Changing a Nanobody Against a Bacterial Response Regulator

The target is a response regulator from Hyphomicrobiales, of the kind that pairs a CheY-like receiver domain with a winged-helix DNA-binding domain. The sequence used, which may cover only one domain, is: MNTMPLNGLHVLVLEDEFLIAMDVEDLCREQGAASVSIVRNFNDLRAFADVRIDAAVLDVMLSGTPTFDFAKELREQNVPFVFATGHADDAQMFSEFSGVEVVGKPFAGPDLIRALEAAIASSRDIRLHSSP

The binder is a 123-residue nanobody, numbered sequentially along its chain, and it starts as: QVQLQESGGGLVQAGGSLRLSCTASGRISSQYAMGWFRQAPGKDREFVAAIGWSDGRTDNAGSVKGRFTISRDNAKNTVYLQMNSLKPEDTAVYYCAAAFMIFIKRPGTIRYWGQGTQVTVSS

Backbone model:
């Protein structure tokens, strides 16, 4: 019985805007996340190499560097993720990410949490069909 | 696309030194780290050291801190592991590894593995 959507999960957040990162962290912790790791630039990623990552929230840009190559790696590692961005209406920008949840900024907290839940559920379905 | 070739393993007396090399065939992403794992008989692979491909920052497992130094030569697509003050407990097969920096410390998330090179430290 899981009473919180993110109970026990380790969430990675790529976001360089301080207040937005704080809001996402608070939302995830309120929903039961065991940890929230905030990354404000790619050079800081190594600090979280010891941390299990169960899901991720990505802005499309992190301190001037696009996150799309990292998103492709998360897909390869079967780590569910969502985009949270001011560019949610740009369908061409996300053309390589069909089926990936994209949440527009500004977002309501429940919308972000629902997107994360959907991403987690989709990853579980992929694992069931591709498991040897 | 990336293949990793280790060299430099061998037999060495306790207290001695050895230098391992790992050369990558193909392009290494700037967001990758390269590093080393080792596996002693009957044990799981364990993280030894890693270096960020672009930023050159290093991380070492506590058990080898101060004794092993990882370095890189981007022009040669090569990382090195200088192993000093070797102990019999360092005996293992050493594997070169490459992955995104966040994934470099866990064996299950490594993208590319080398074939491994044996290091044996005699007492």

The site on the target is largely helical. F42, N43, L45, R46 and F48 form one side, and D69, F70, E73, L74 and Q77 form the other. L12 comes from a strand, and A49, D50 and I53 lie in loops. The nanobody reaches this surface mainly with CDR3, with further contacts from CDR1 and CDR2.

All structures and outcomes here come from computer prediction, not from experiment. Each mutant is built on the incumbent, the best design so far, and is compared with it.

The first mutant carries T109D, in CDR3, where the threonine's backbone forms a hydrogen bond with target Q77. Predicted affinity falls. The mutant cannot be placed on the target with confidence, so its contacts are unknown. Aspartate keeps the same backbone atoms, which suggests that the trouble is a new negative charge near an already acidic helix, or a change in loop shape. The starting design remains the incumbent.

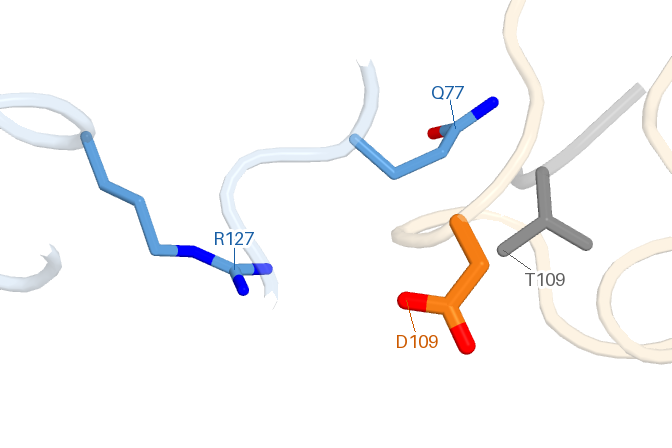
T109D is shown with target Q77 and R127, with the old side chain in gray, the new one in orange and target residues in blue. Each close-up shows one of several predicted models, with close polar atoms joined by dashes; the description keeps to bonds found in a majority of the models.

R57S changes a CDR2 arginine that hydrogen bonds through its backbone to target R46, while holding its own positive charge close to that residue. The mutant scores about level with the incumbent and is not kept. Serine lies against R46 and hydrogen bonds to it. Removing a like charge sounds helpful, but the repulsion may be mild if the two flexible side chains can turn toward solvent.

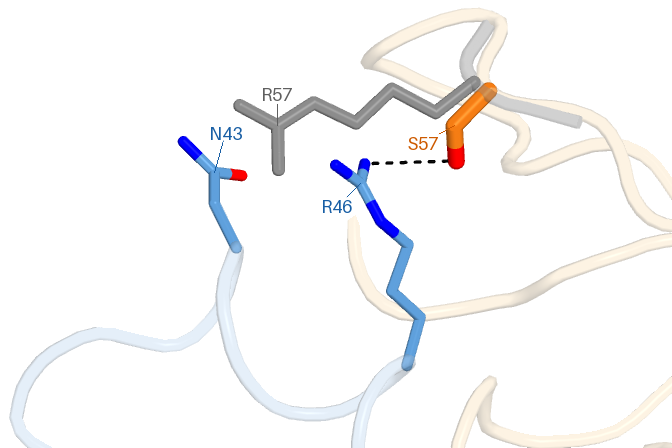
R57S is shown with target N43 and R46.

In M101E, the residue replaced is a CDR3 methionine that rests against target R46. Predicted affinity hardly moves, and methionine stays. The glutamate also rests against R46 and hydrogen bonds to its backbone, but forms no salt bridge. Placing an acid near an arginine does not ensure that their charged ends meet.

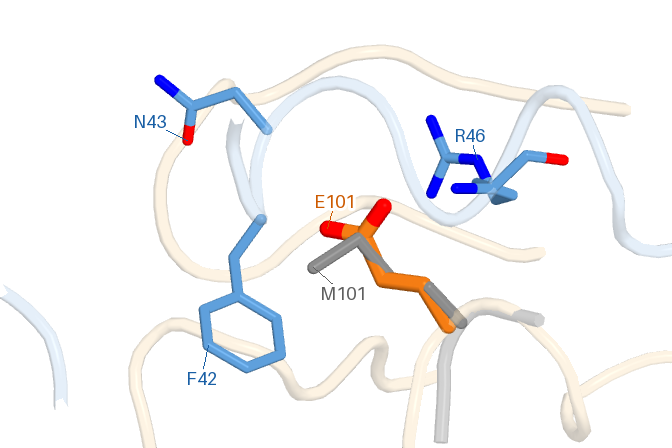
M101E is shown with target F42, N43 and R46.

F100W alters the neighboring CDR3 position, whose phenyl ring contacts target F70 and E73. This mutant is a better predicted binder and becomes the incumbent. Tryptophan keeps both contacts and extends to target F42, L45 and D69, although binder F103 loses touch with target L74. The larger ring probably helps by bridging the two sides of the site and covering more nonpolar surface.

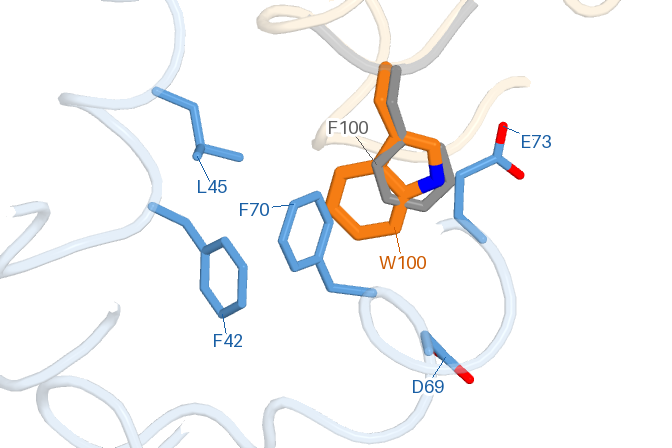
F100W is shown with target F42, L45, D69, F70 and E73.

Next comes I51P, at the base of CDR2, where isoleucine only grazes target R46. The result is a large predicted loss, and the change is dropped. No reliable binding arrangement emerges. So slight a contact cannot explain this, and the likelier cause lies within the nanobody. Proline lacks a backbone NH and restricts the chain's angles, so it may distort the strand that supports CDR2.

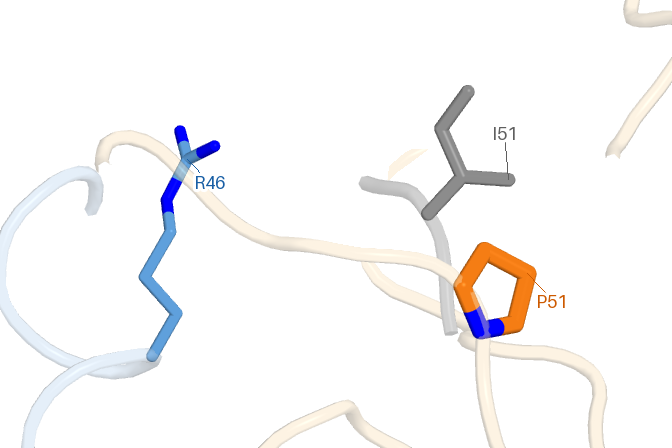
I51P is shown with target R46.

Y32D+D59S changes two residues at the margin of the interface. Y32, in CDR1, brushes target E73, and D59, in CDR2, brushes target R46. The pair scores far below the incumbent and is discarded. Its position on the target is uncertain. The first change puts an acid near a glutamate and removes a ring that may brace the loops, while the second takes an acid away from an arginine. Either or both could be responsible.

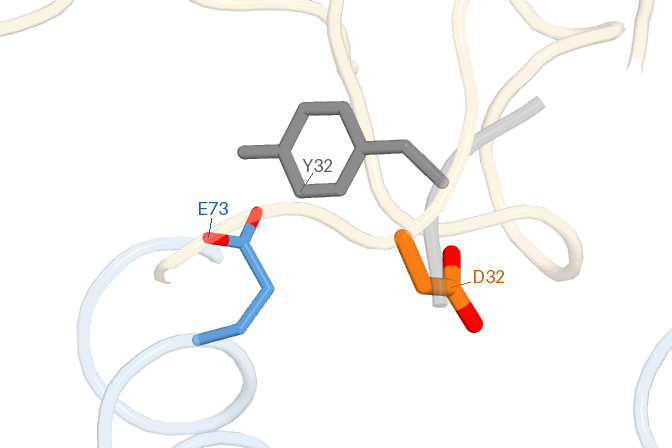
Y32D is shown with target E73.

Another double mutant is D55G+I102T. D55, in CDR2, forms a salt bridge with target R46 in the starting design but makes only slight contact with it in the incumbent. I102, in CDR3, sits in a hydrophobic pocket lined by target L12, L45, F48, I53 and F70. Predicted affinity falls steeply, so neither change is kept. The prediction settles on no dependable complex. A smaller, polar threonine would fill that pocket poorly and bury a hydroxyl, making it the natural suspect, but its effect cannot be separated from that of D55G.

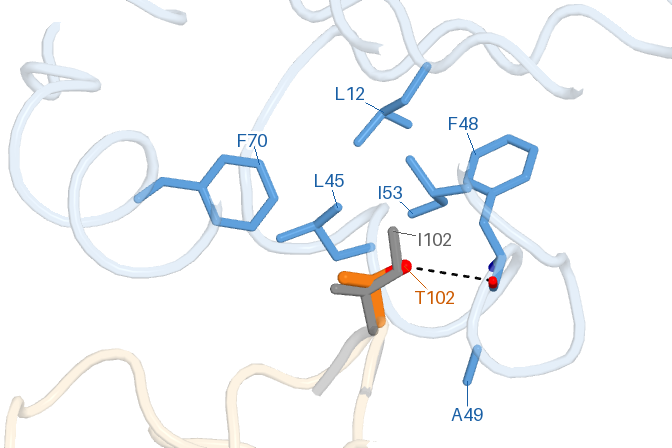
I102T is shown with target L12, L45, F48, A49, I53 and F70.

M101G removes the side chain of the methionine lying against target R46. This is a predicted gain, and the mutant takes over as incumbent. Glycine itself only skims target L45, R46 and A49, but other binder residues move in: S54 hydrogen bonds to target N43, I104 meets target R46, and F103 recovers target L74. Since methionine and glutamate perform alike here, the benefit probably comes from having no side chain at all, which leaves room and backbone freedom for the loops to settle.

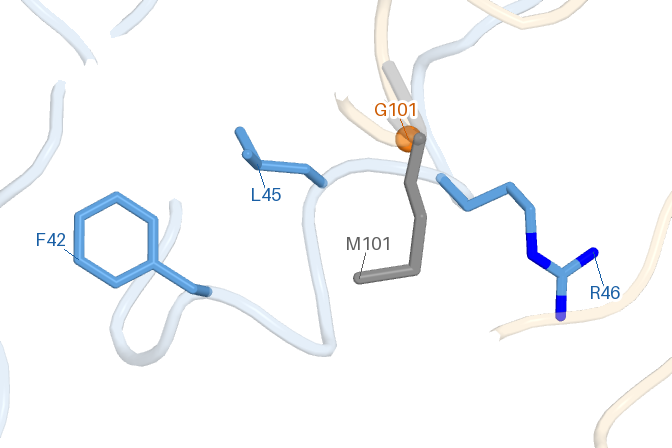
M101G is shown with target F42, L45 and R46.

K105V replaces a CDR3 lysine that lies along target A49 and forms a salt bridge with target D50. The mutant is a much poorer predicted binder, and lysine is retained. Valine still reaches A49 but has no charge to offer D50. The salt bridge appears to be the valuable part of what lysine does here.

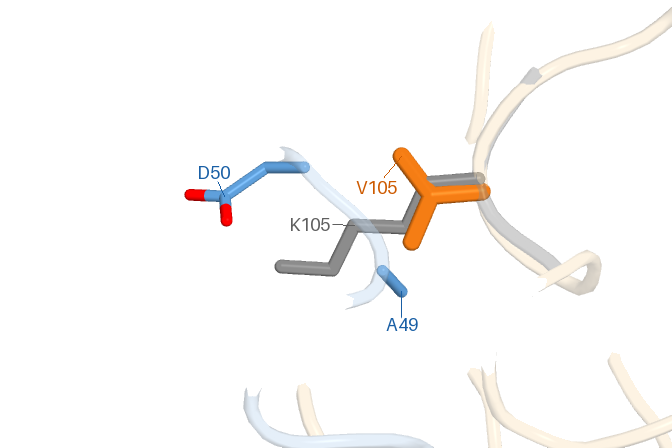
K105V is shown with target A49 and D50.

With F103N, the change is to a CDR3 ring that rests on target E73, L74 and Q77. The mutant scores well below the incumbent, a large drop, and is set aside. It has no trustworthy placement from which to read contacts. Although two of those target residues are polar, their side chains have nonpolar stems that, together with L74, can make a bed for a flat ring. A short amide probably cannot cover it.

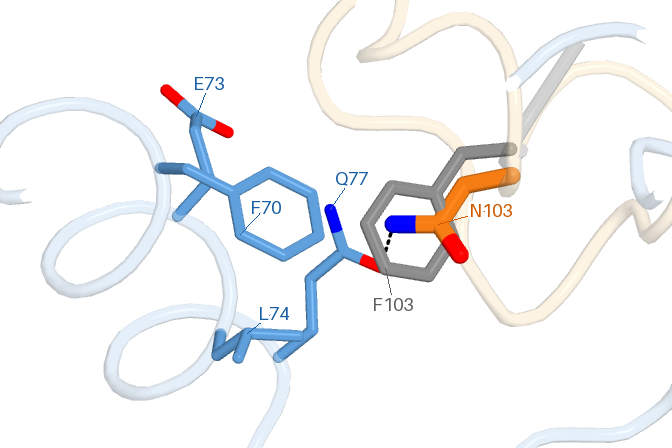
F103N is shown with target F70, E73, L74 and Q77.

R106M concerns a CDR3 arginine that lightly touches the target loop at A49, D50, V51 and R52. Predicted affinity falls, and the incumbent stands. Methionine keeps only a faint contact with A49, and binder W100 loses target L45. The arginine may contribute attraction toward D50 or help hold CDR3 in shape, though its light contacts do not settle the matter.

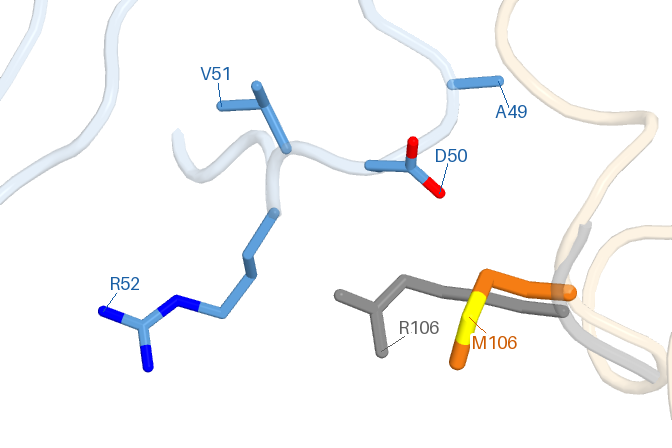
R106M is shown with target A49, D50, V51 and R52.

R57Y puts an aromatic ring in place of the CDR2 arginine whose backbone bonds to target R46. This is a poorer predicted binder and is not carried forward. Tyrosine lies against R46, but the backbone hydrogen bond is gone, as is the contact between binder I104 and R46. A rigid, bulky ring may crowd this spot in a way that serine and the flexible arginine do not.

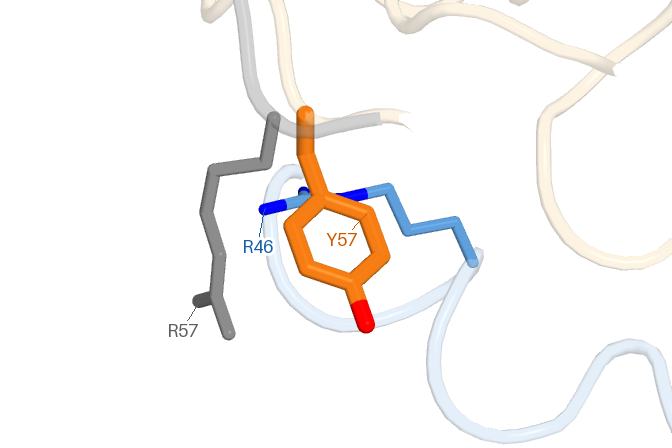
R57Y is shown with target R46.

S29N changes a CDR1 serine that has no consistent contact with the target. The mutant scores above the incumbent and replaces it. Asparagine has no consistent contact either, so the interface does not explain the result. An effect on the shape of CDR1 is possible.

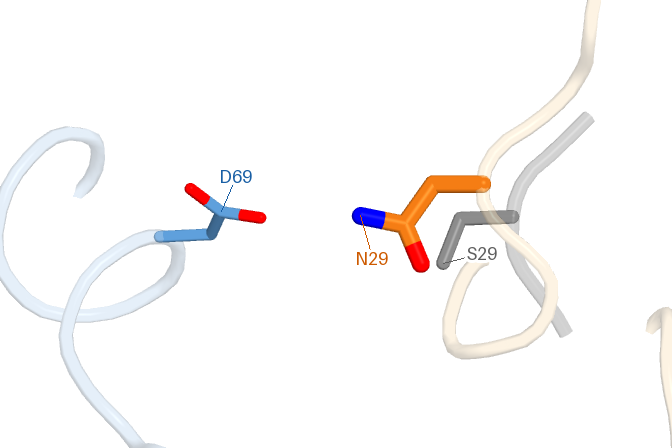
S29N is shown with target D69.

F103R returns to the ring that covers target E73, L74 and Q77. Predicted affinity falls sharply, and phenylalanine stays. Arginine contacts target F70 and hydrogen bonds to Q77, but the whole nanobody shifts. Binder Y32 and W100 gain hydrogen bonds to target E73, and binder Q31 reaches target T65. Meanwhile binder I102 loses target L12 and L45, and binder R57 loses its backbone bond to target R46. The new polar contacts seem a poor exchange for a well-filled pocket. Taken with F103N, this suggests that the position needs a nonpolar ring.

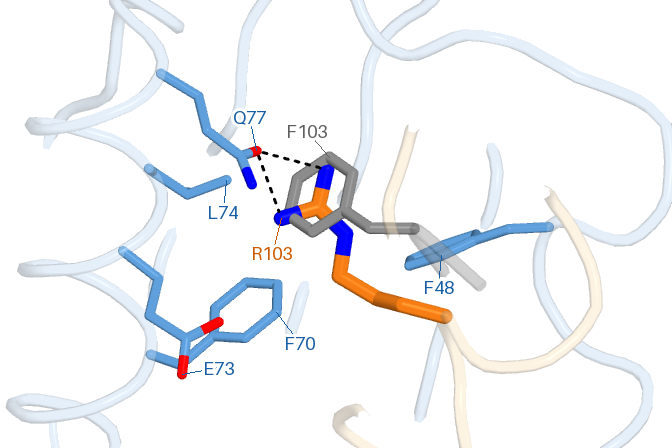
F103R is shown with target F48, F70, E73, L74 and Q77.

G101L+K105N changes both the glycine that skims target L45, R46 and A49 and the lysine paired with target D50. A large predicted loss follows, and both changes are rejected. Leucine presses against L45 and R46, and asparagine offers D50 a hydrogen bond in place of the salt bridge. Binder R57 now leans on target R46, but binder I104 leaves it, and binder S54 and D55 both lose target N43. Restored bulk at 101 and lost charge at 105 are each plausible causes, in line with the single changes, but their shares are unknown.

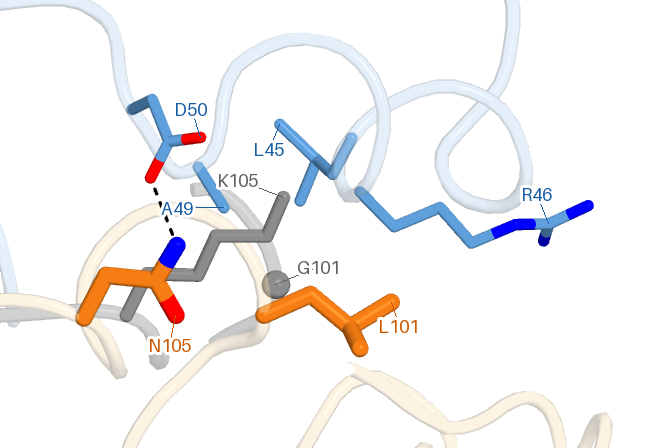
G101L+K105N is shown with target L45, R46, A49 and D50.

R57D reverses the charge of the CDR2 arginine beside target R46. Predicted affinity is essentially unchanged, so the incumbent is kept. Aspartate preserves the backbone hydrogen bond but makes no salt bridge. With positive, neutral and negative residues all performing similarly, charge at position 57 seems to count for little.

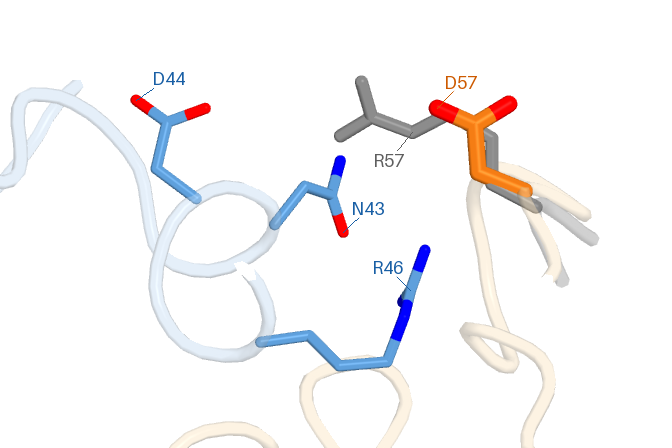
R57D is shown with target N43, D44 and R46.

R57S+I110V replaces that same arginine, with its backbone bond to target R46, along with a CDR3 isoleucine that makes no lasting target contact. Predicted affinity rises, and this mutant becomes the incumbent. Serine keeps the backbone bond and adds a side-chain hydrogen bond to R46, and binder D59 now lies against R46 too. Valine, like isoleucine, stays clear of the target. R57S alone made no clear difference in an earlier background, and I110V is not tested alone, so the gain belongs to the pair in this setting.

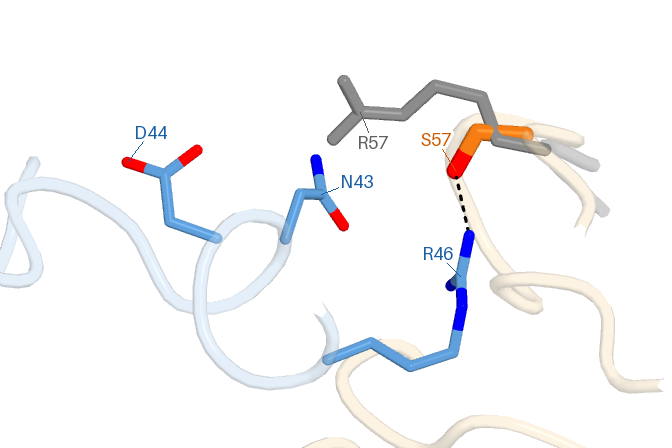
R57S is shown with target N43, D44 and R46.

The best design overall therefore carries S29N+R57S+F100W+M101G+I110V. It is a far better predicted binder than the starting nanobody, and its interface is modelled with confidence. Its sequence is: QVQLQESGGGLVQAGGSLRLSCTASGRINSQYAMGWFRQAPGKDREFVAAIGWSDGSTDNAGSVKGRFTISRDNAKNTVYLQMNSLKPEDTAVYYCAAAWGIFIKRPGTVRYWGQGTQVTVSS

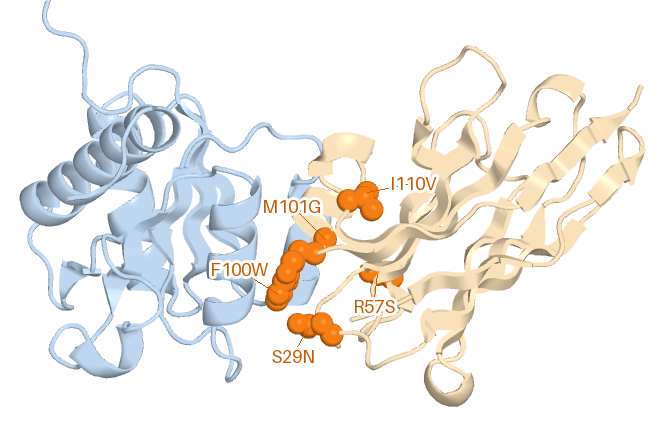
The final complex is shown with the target in pale blue, the binder in pale orange and the side chains that differ from the start as orange spheres.

Against this target, the predictions favor a hydrophobic CDR3 core. Binder position 100 does best with a broad tryptophan ring spanning target F42, L45 and F70, and position 103 with phenylalanine over target E73, L74 and Q77. Isoleucine at 102 fills the pocket around target L12, F48 and I53, although it is never changed on its own. Glycine at 101 appears to let these residues and their neighbors seat together.

Around that core, the predictions favor positive binder side chains near the target's acids: K105 paired with target D50, and R106 beside it, bonded in the final model to the backbone of target A49. Binder R111 pairs with target E73, though its contribution is untested. CDR2 supplies polar partners, with binder S54 and D55 meeting target N43, and binder S57 and D59 holding target R46 by hydrogen bonds and a salt bridge. The predictions disfavor polar or charged replacements at binder position 103, a long side chain at 101, loss of the positive charge at 105 or 106, aspartate at 109, tyrosine at 57 and proline at 51.